# Mutating a nanobody against a KEOPS complex subunit

The target, a KEOPS complex subunit from Methanonatronarchaeia: MREPEVMGKLELETDSPEVVYGAVEPDNLPNIKTEVTDGKVVFRYTFDNIRQAIASLDDILKCVDVAEEVDSLWK

The starting nanobody, numbered sequentially along its chain: DVQLVESGGGLVQAGGSLGLSCAASGTIYRIKSMGWYRQAPGKQREMVATSLNDRAKMYADSAKGRFTISRDNAKNTVYLQMNSLKPEDTAVYYCNYILIDDDDDDLDYWGQGTQVTVSS

Here is the predicted structure of the unmutated complex.
């Protein structure tokens, strides 16, 4: 029996939503859609299972951490 | 080496609230994720909420707006606040930690489960 799909939305509050969007959007897989709304970066996703979701979103969040760190140095 | 201890389950009337906690003990190198899953009788285990990398939270559609995951990194503890409970929330709730060991390998740990029963 296959694991159930994981579908959902991640809303990320950040001081620099356009910087974060620019850092992650080019590398998004087809199963992840990214947008900026109301000062948040929103990821909409579908994964085959929770383990794939955790691995993929962890990679994205590492990129977000780097982007915010670099951005904070210029402020 | 790592043990997870859940608490907070029980019986509650529909519309009520429960808070769950899950503490990890033992030698912990790095935590990748902390989360809550549930399994009702005859159904597959499903993710309810996951706290990822200290800054992101994922919720199943069935939990969004009613449940809140939070964590205390100093205590290696994850919490699930469940509000506006419905009979369909009745299940055994399990905490799950994904840890990264010093060889950079993912290790998967599960709690023993705590029963949540919501009566109408």
């Amino acid at each position: 029996m296959r694991e159930p799909e994981v579908m959902g939305k991640l809303e990320l509050e950040t001081d620099s939503p356009e910087v974060v969007y620019g850092a992650v959007e080019p590398d998004n897989l087809p199963n992840i859609k990214t947008e900026v709304t109301d000062g948040k970066v929103v990821f909409r996703y579908t994964f085959d299972n929770i383990r794939q979701a955790i691995a993929s979103l962890d990679d994205i969040l590492k990129c977000v951490d780097v982007a915010e760190e670099v951005d904070s140095l210029w402020k | 080496d790592v043990q997870l201890v859940e608490s907070g389950g029980g019986l509650v009337q529909a519309g009520g609230s429960l808070g769950l906690s899950c503490a990890a003990s033992g030698t912990i190198y790095r935590i990748k994720s902390m989360g809550w899953y549930r399994q009702a009788p005859g159904k597959q285990r499903e993710m309810v909420a996951t706290s990822l990398n200290d800054r992101a939270k994922m919720y199943a559609d069935s939990a969004k707006g009613r449940f809140t995951i939070s964590r205390d990194n100093a205590k290696n503890t994850v919490y699930l606040q469940m509000n506006s409970l419905k009979p369909e929330d009745t299940a055994v709730y399990y905490c799950n930690y994904i840890l990264i060991d010093d060889d950079d390998d993912d290790l998967d740990y599960w709690g023993q489960g705590t029963q949540v029963t919501v009566s109408s």

Every structure and binding outcome here comes from computation, not measurement.

## Round 1: K32R and N96T

Q: Is the K32R/N96T variant predicted to bind more or less avidly than the current lead, the starting nanobody?

A: Less avidly. In the lead, K32 of CDR1 rests against target D58, and N96 of CDR3 grazes target R51. The variant has no reliable modelled pose, and neither mutation can be blamed alone.

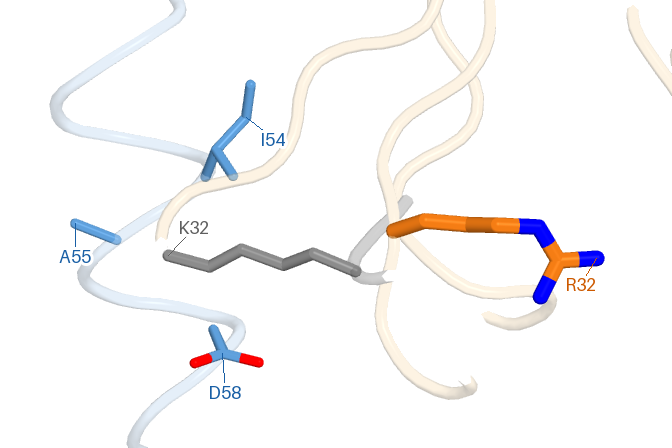
K32R near target I54, A55 and D58, with the old side chain gray, the new one orange and target residues blue. In every panel, a dashed line is a polar contact in that particular model; the text counts only contacts that most of the models share.

## Round 2: D104G

Q: Does D104G, in CDR3, improve predicted binding over the current lead?

A: No, it is on a par. Neither aspartate nor glycine holds a steady target contact, so this charge seems dispensable. The mutation is dropped.

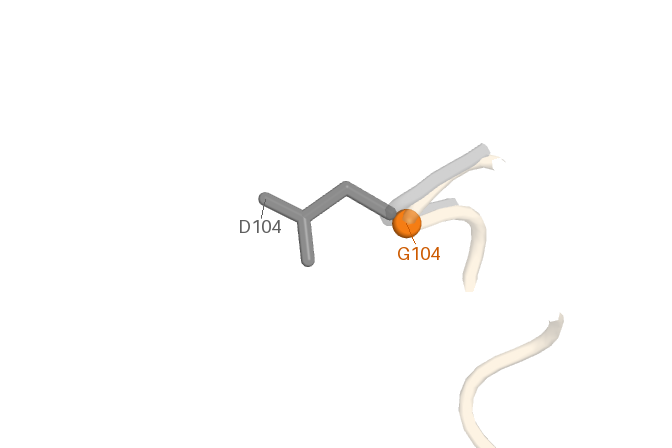
D104G, with no target residue close enough to draw.

## Round 3: S33N and T50F

Q: If S33N and T50F are made, does predicted binding suffer?

A: No, it holds steady. N33 in CDR1 settles against target I54, which serine only brushed, while F50 in CDR2 loses threonine's faint touch on target I50. Binder D106 gains a salt bridge to target R51, but binder M47 leaves target I50. Gains and losses may cancel, and the lead stays.

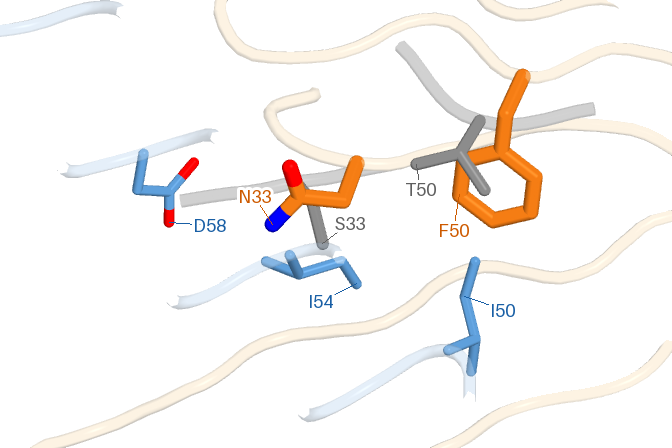
S33N and T50F near target I50, I54 and D58.

## Round 4: N53R and D54E

Q: With N53R and D54E in CDR2, is binding expected to be more or less avid?

A: More avid, and this becomes the current lead. N53 hardly reached target L61, whereas the long, positive R53 lies against it and forms a salt bridge with target D58. Binder K32 now bridges to that aspartate too. Position 54 has no steady contact before or after, so arginine is the likelier contributor, though it is not tested alone.

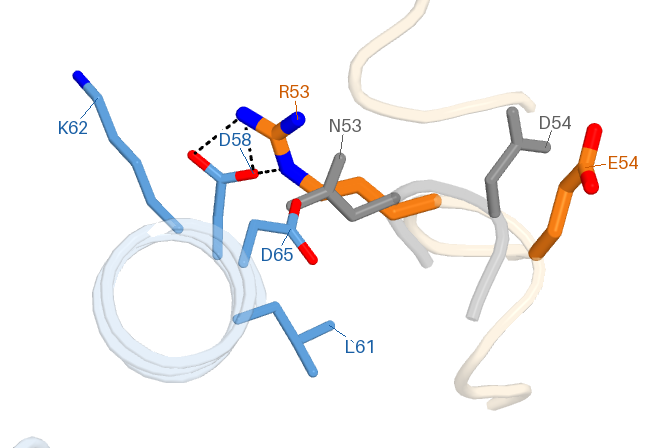
N53R and D54E near target D58, L61, K62 and D65.

## Round 5: D102P

Q: Compared with the current lead, does D102P have better predicted binding?

A: No, about the same. This CDR3 position stays clear of the target as either residue, which may be why a rigid proline is tolerated. It is not kept.

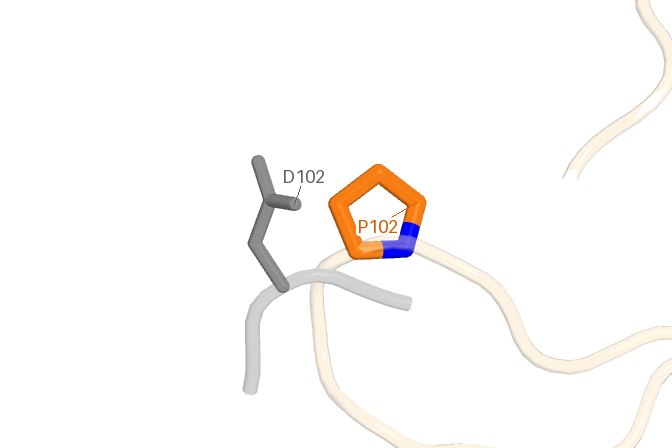
D102P, with no target residue within drawing range.

## Round 6: A56S

Q: Does A56S, in CDR2, harm predicted binding?

A: No, it improves it, giving a new lead. A56 touched target L10, while S56 nestles among target L10, L12 and L61. Its neighbors gain backbone hydrogen bonds, binder R55 to target E13 and binder K57 to target E11. The benefit plausibly comes from CDR2 pairing more closely with the target's strand, with serine small enough to allow it.

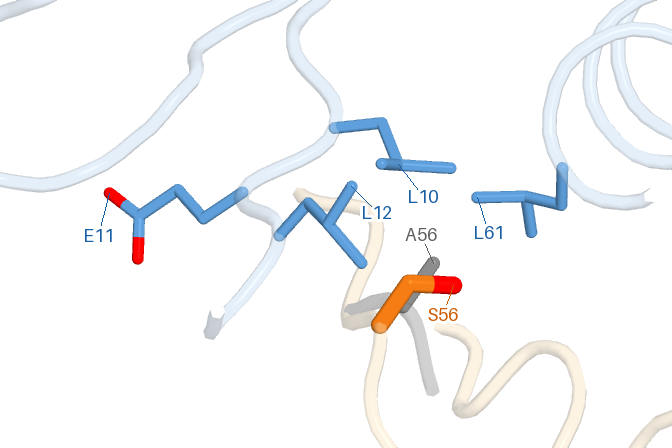
A56S near target L10, E11, L12 and L61, with the old binder laid onto the new pose.

## Round 7: R55F

Q: Is the R55F variant predicted to bind more or less avidly than the current lead?

A: Far less avidly, so it is discarded. R55 in CDR2 lies against target L12, hydrogen-bonds to the backbone of target E13 and forms salt bridges with target D65 and E68. Phenylalanine has no charge to offer those acids, probably explaining why no dependable pose emerges.

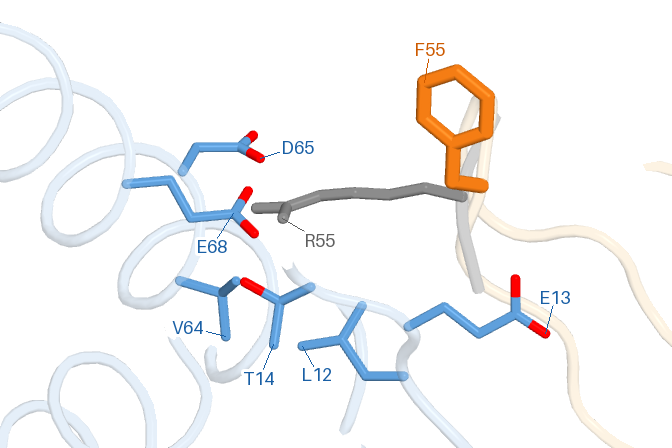
R55F near target L12, E13, D65 and E68.

## Round 8: L52N

Q: Does L52N, in CDR2, improve on the current lead's predicted binding?

A: No, it declines sharply, and leucine stays. L52 sits against the target helix at L57, D58 and L61. Asparagine is similar in size but polar, so it likely suits this largely hydrophobic patch poorly. The variant cannot be placed with confidence.

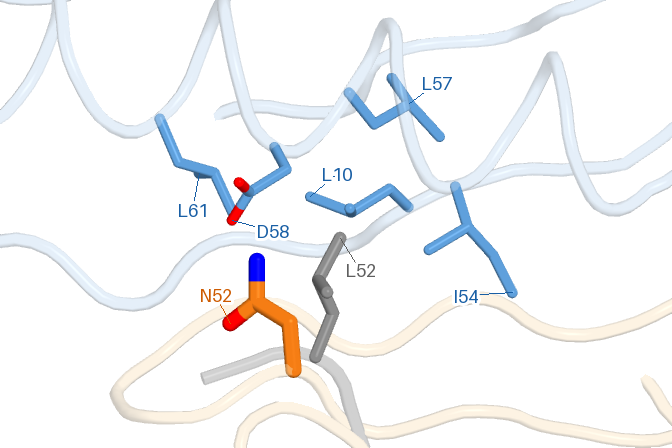
L52N near target L57, D58 and L61, with the variant laid onto the earlier design's pose.

## Round 9: R55H

Q: If R55H is made, does predicted binding suffer?

A: Yes, severely, and the lead is unchanged. Histidine can hydrogen-bond, but it is shorter than arginine and mostly neutral, and the pose becomes uncertain. Bridging target D65 and E68 appears to take both reach and positive charge.

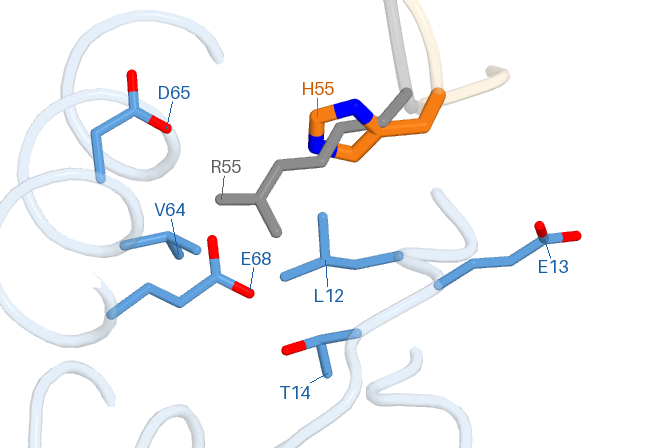
R55H near target L12, E13, D65 and E68.

## Round 10: R53K

Q: Is binding expected to be more or less avid with R53K?

A: Less avid, so arginine stays. Lysine keeps the salt bridge to target D58 and the contact with target L61, and even adds a bridge to target D65. However, it no longer leans on target K62, and binder L52 slips off target D58. Arginine's broad, flat tip may fit better, as charge alone does not explain the result.

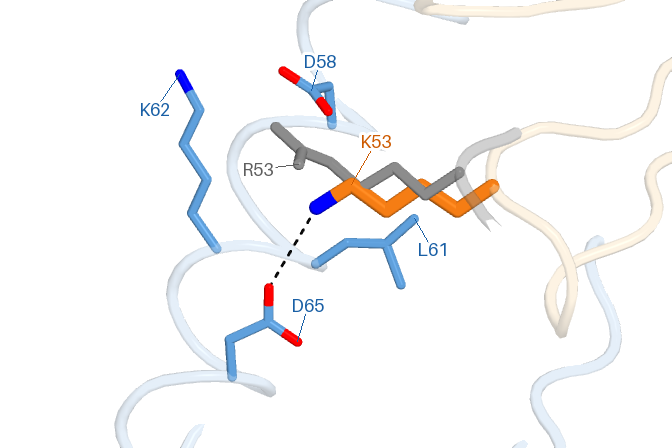
R53K near target D58, L61, K62 and D65.

## Round 11: R53W and S56F

Q: Do R53W and S56F together improve predicted binding?

A: No, it falls steeply, and both are dropped. No trustworthy pose is found. Tryptophan gives up the salt bridge to target D58, and phenylalanine may crowd serine's place among target L10, L12 and L61. Either could be responsible.

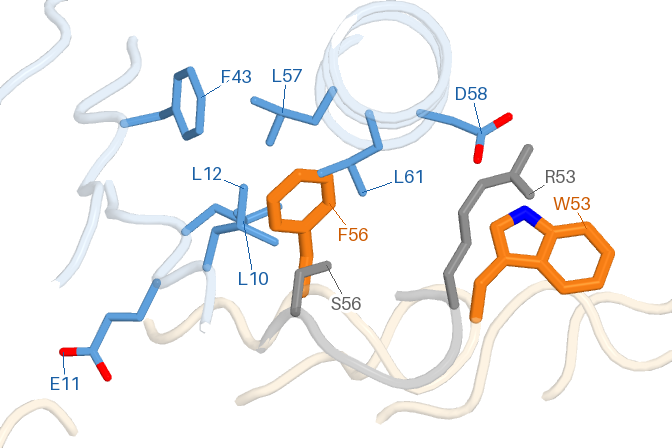
R53W and S56F near target L10, L12, D58 and L61, with the variant laid onto the earlier design's pose.

## Round 12: S56D

Q: Does predicted binding suffer with S56D?

A: Yes, greatly, so serine remains. The model finds no convincing placement. Aspartate would put a charge among the three target leucines that serine touches, and shedding its water there is probably costly.

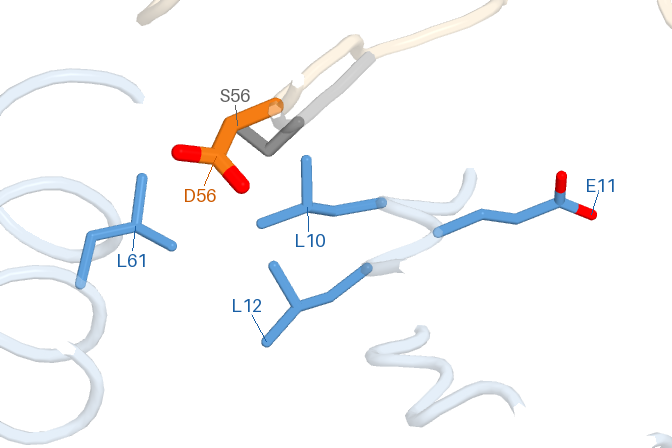
S56D near target L10, E11, L12 and L61.

## Round 13: M58V and Y59S

Q: Is the M58V/Y59S variant, altered in CDR2, predicted to bind more or less avidly than the current lead?

A: Much less avidly, and it is set aside. Binder M58 reaches target L10, Y45, I54 and L57, while binder Y59 makes a backbone hydrogen bond with target K9. Serine could keep that bond, but short, branched valine may not fill methionine's space. With two mutations and no reliable pose, this is only an inference.

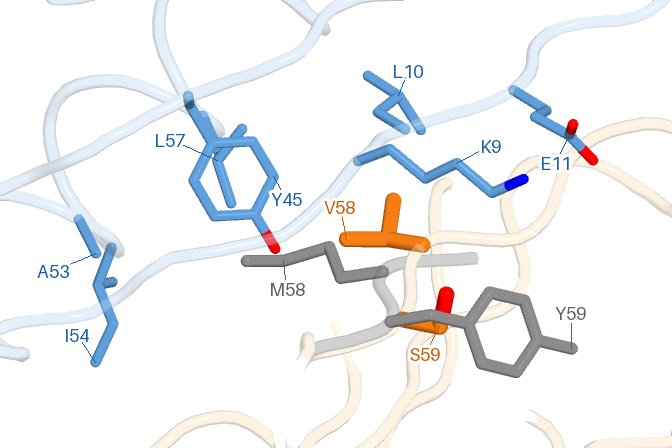
M58V and Y59S near target K9, L10, Y45, I54 and L57.

## Round 14: S33A

Q: Compared with the current lead, does S33A in CDR1 improve predicted binding?

A: Yes, and it takes over as lead. Neither residue steadily touches the target, so local contacts do not explain the gain. Farther off, binder Y59 now rests on target K9, and framework D61 meets target M7 and forms a backbone hydrogen bond with it, extending the strand pairing.

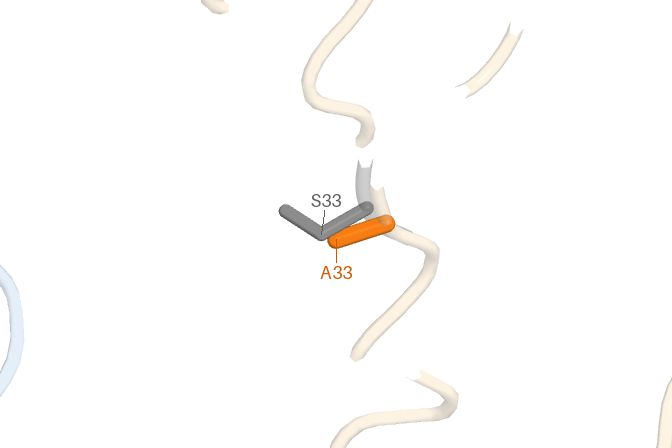
S33A, with no target residue near enough to show.

## Round 15: L52E and S56G

Q: If L52E and S56G are made, is binding expected to suffer?

A: Yes, heavily, and the lead stands. Glutamate would bring negative charge to where L52 meets target L57, L61 and the acidic D58, a likely mismatch. Glycine removes the side chain that touches target L10, L12 and L61. The pose is unresolved, and the two effects cannot be separated here.

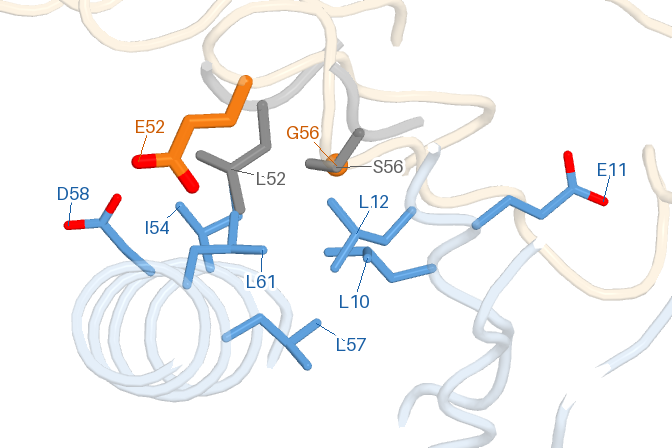
L52E and S56G near target L10, L12, L57, D58 and L61, with the variant laid onto the earlier design's pose.

## Round 16: I98Y

Q: Does I98Y, in CDR3, make predicted binding more or less avid?

A: Far less avid, so it is rejected. Isoleucine only skims target R51 and I54, whereas tyrosine presses against both. The contacts do not account for the loss, but they show that touching more of the target need not help.

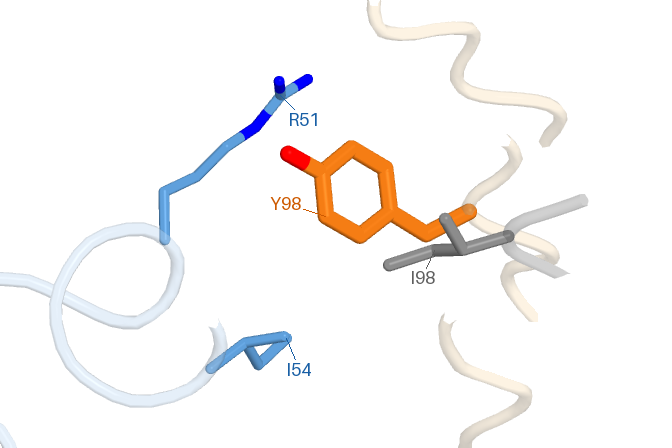
I98Y near target R51 and I54.

## Round 17: R55S and S56Y

Q: Do R55S and S56Y improve on the current lead's predicted binding?

A: No, it drops a long way, and neither is kept. The pose shifts, with Y56 meeting target L10 and L57 and hydrogen-bonding to target Y45. S55 holds none of arginine's contacts, binder K57 loses its backbone bond to target E11, and binder M58 leaves target L10 and Y45. Lost salt bridges and added bulk may both contribute.

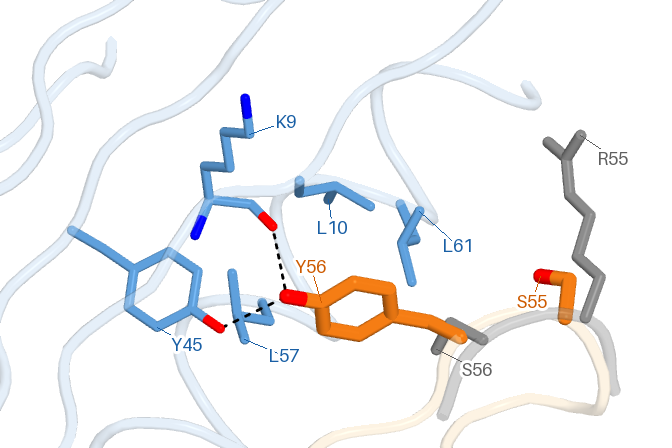
R55S and S56Y near target L10, Y45, L57 and L61, with the old binder laid onto the new pose.

## Round 18: S56G and Y59S

Q: Does predicted binding suffer with S56G and Y59S?

A: No, it improves, and both join the lead. G56 only brushes target L10, E11 and L61, while binder L52 now reaches target L10. S59 loses tyrosine's packing on target K9 but keeps the backbone bond. Smaller residues may let CDR2 settle better, though neither earns the credit alone. This also points to M58V and L52E as the likelier culprits in rounds 13 and 15.

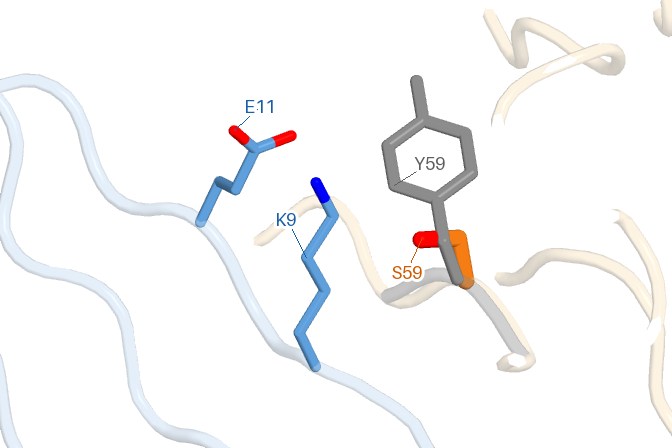
Y59S near target K9 and E11.

## Round 19: R53Y

Q: Is the R53Y variant predicted to bind more or less avidly than the current lead?

A: Much less avidly, so arginine is retained. Tyrosine would ease the nearby like charge of target K62, but it forfeits the salt bridge to target D58, which seems to matter more. No credible pose results.

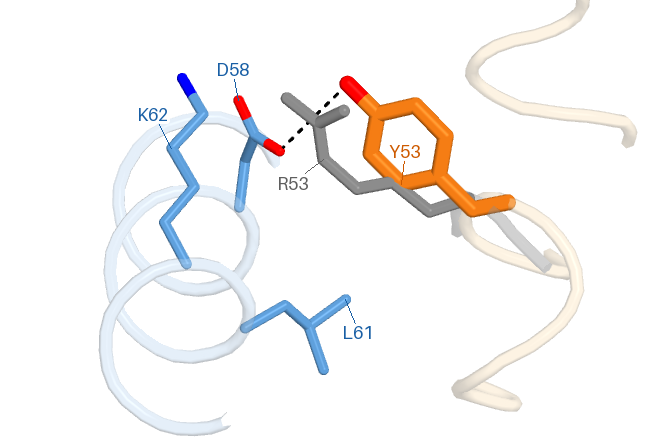
R53Y near target D58, L61 and K62.

## The resulting design

The best design is the round 18 lead, predicted to bind far better than the start. It carries S33A, N53R, D54E, A56G and Y59S.

Its sequence: DVQLVESGGGLVQAGGSLGLSCAASGTIYRIKAMGWYRQAPGKQREMVATSLRERGKMSADSAKGRFTISRDNAKNTVYLQMNSLKPEDTAVYYCNYILIDDDDDDLDYWGQGTQVTVSS

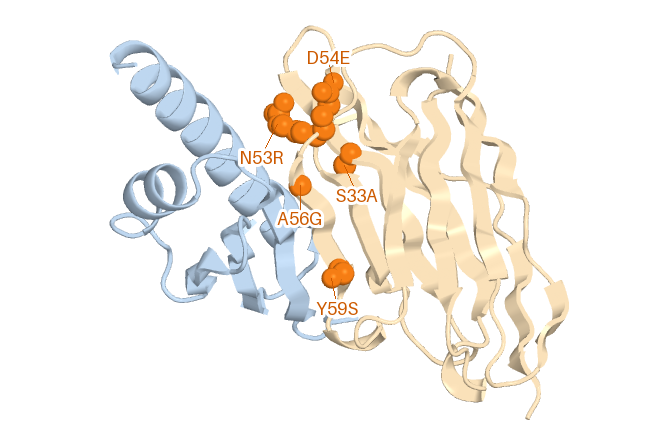
The whole final complex, with the target pale blue, the binder pale orange and side chains that differ from the start as orange spheres.

## What this target wants

The predictions favor an interface built on CDR2. Binder K57, S59 and framework D61 pair through their backbones with target E11, K9 and M7. Beside this strand, binder L52 and M58 cover a hydrophobic patch formed by target L10, Y45, I54, L57 and L61. Leucine is favored at 52, and probably a long nonpolar side chain at 58. Binder position 56 does best small and uncharged.

Around that core, the predictions favor arginine at binder 53 for target D58 and at binder 55 for target D65 and E68. Binder K32 also pairs with target D58, binder D108 with target R51, and binder M47 rests on target I50. Alanine is preferred to serine at binder 33, for unclear reasons.

On the binder, the predictions argue against polar residues at 52, replacing either arginine, aspartate or aromatic rings at 56, and tyrosine at 98. The changes tried at 102 and 104 make little predicted difference.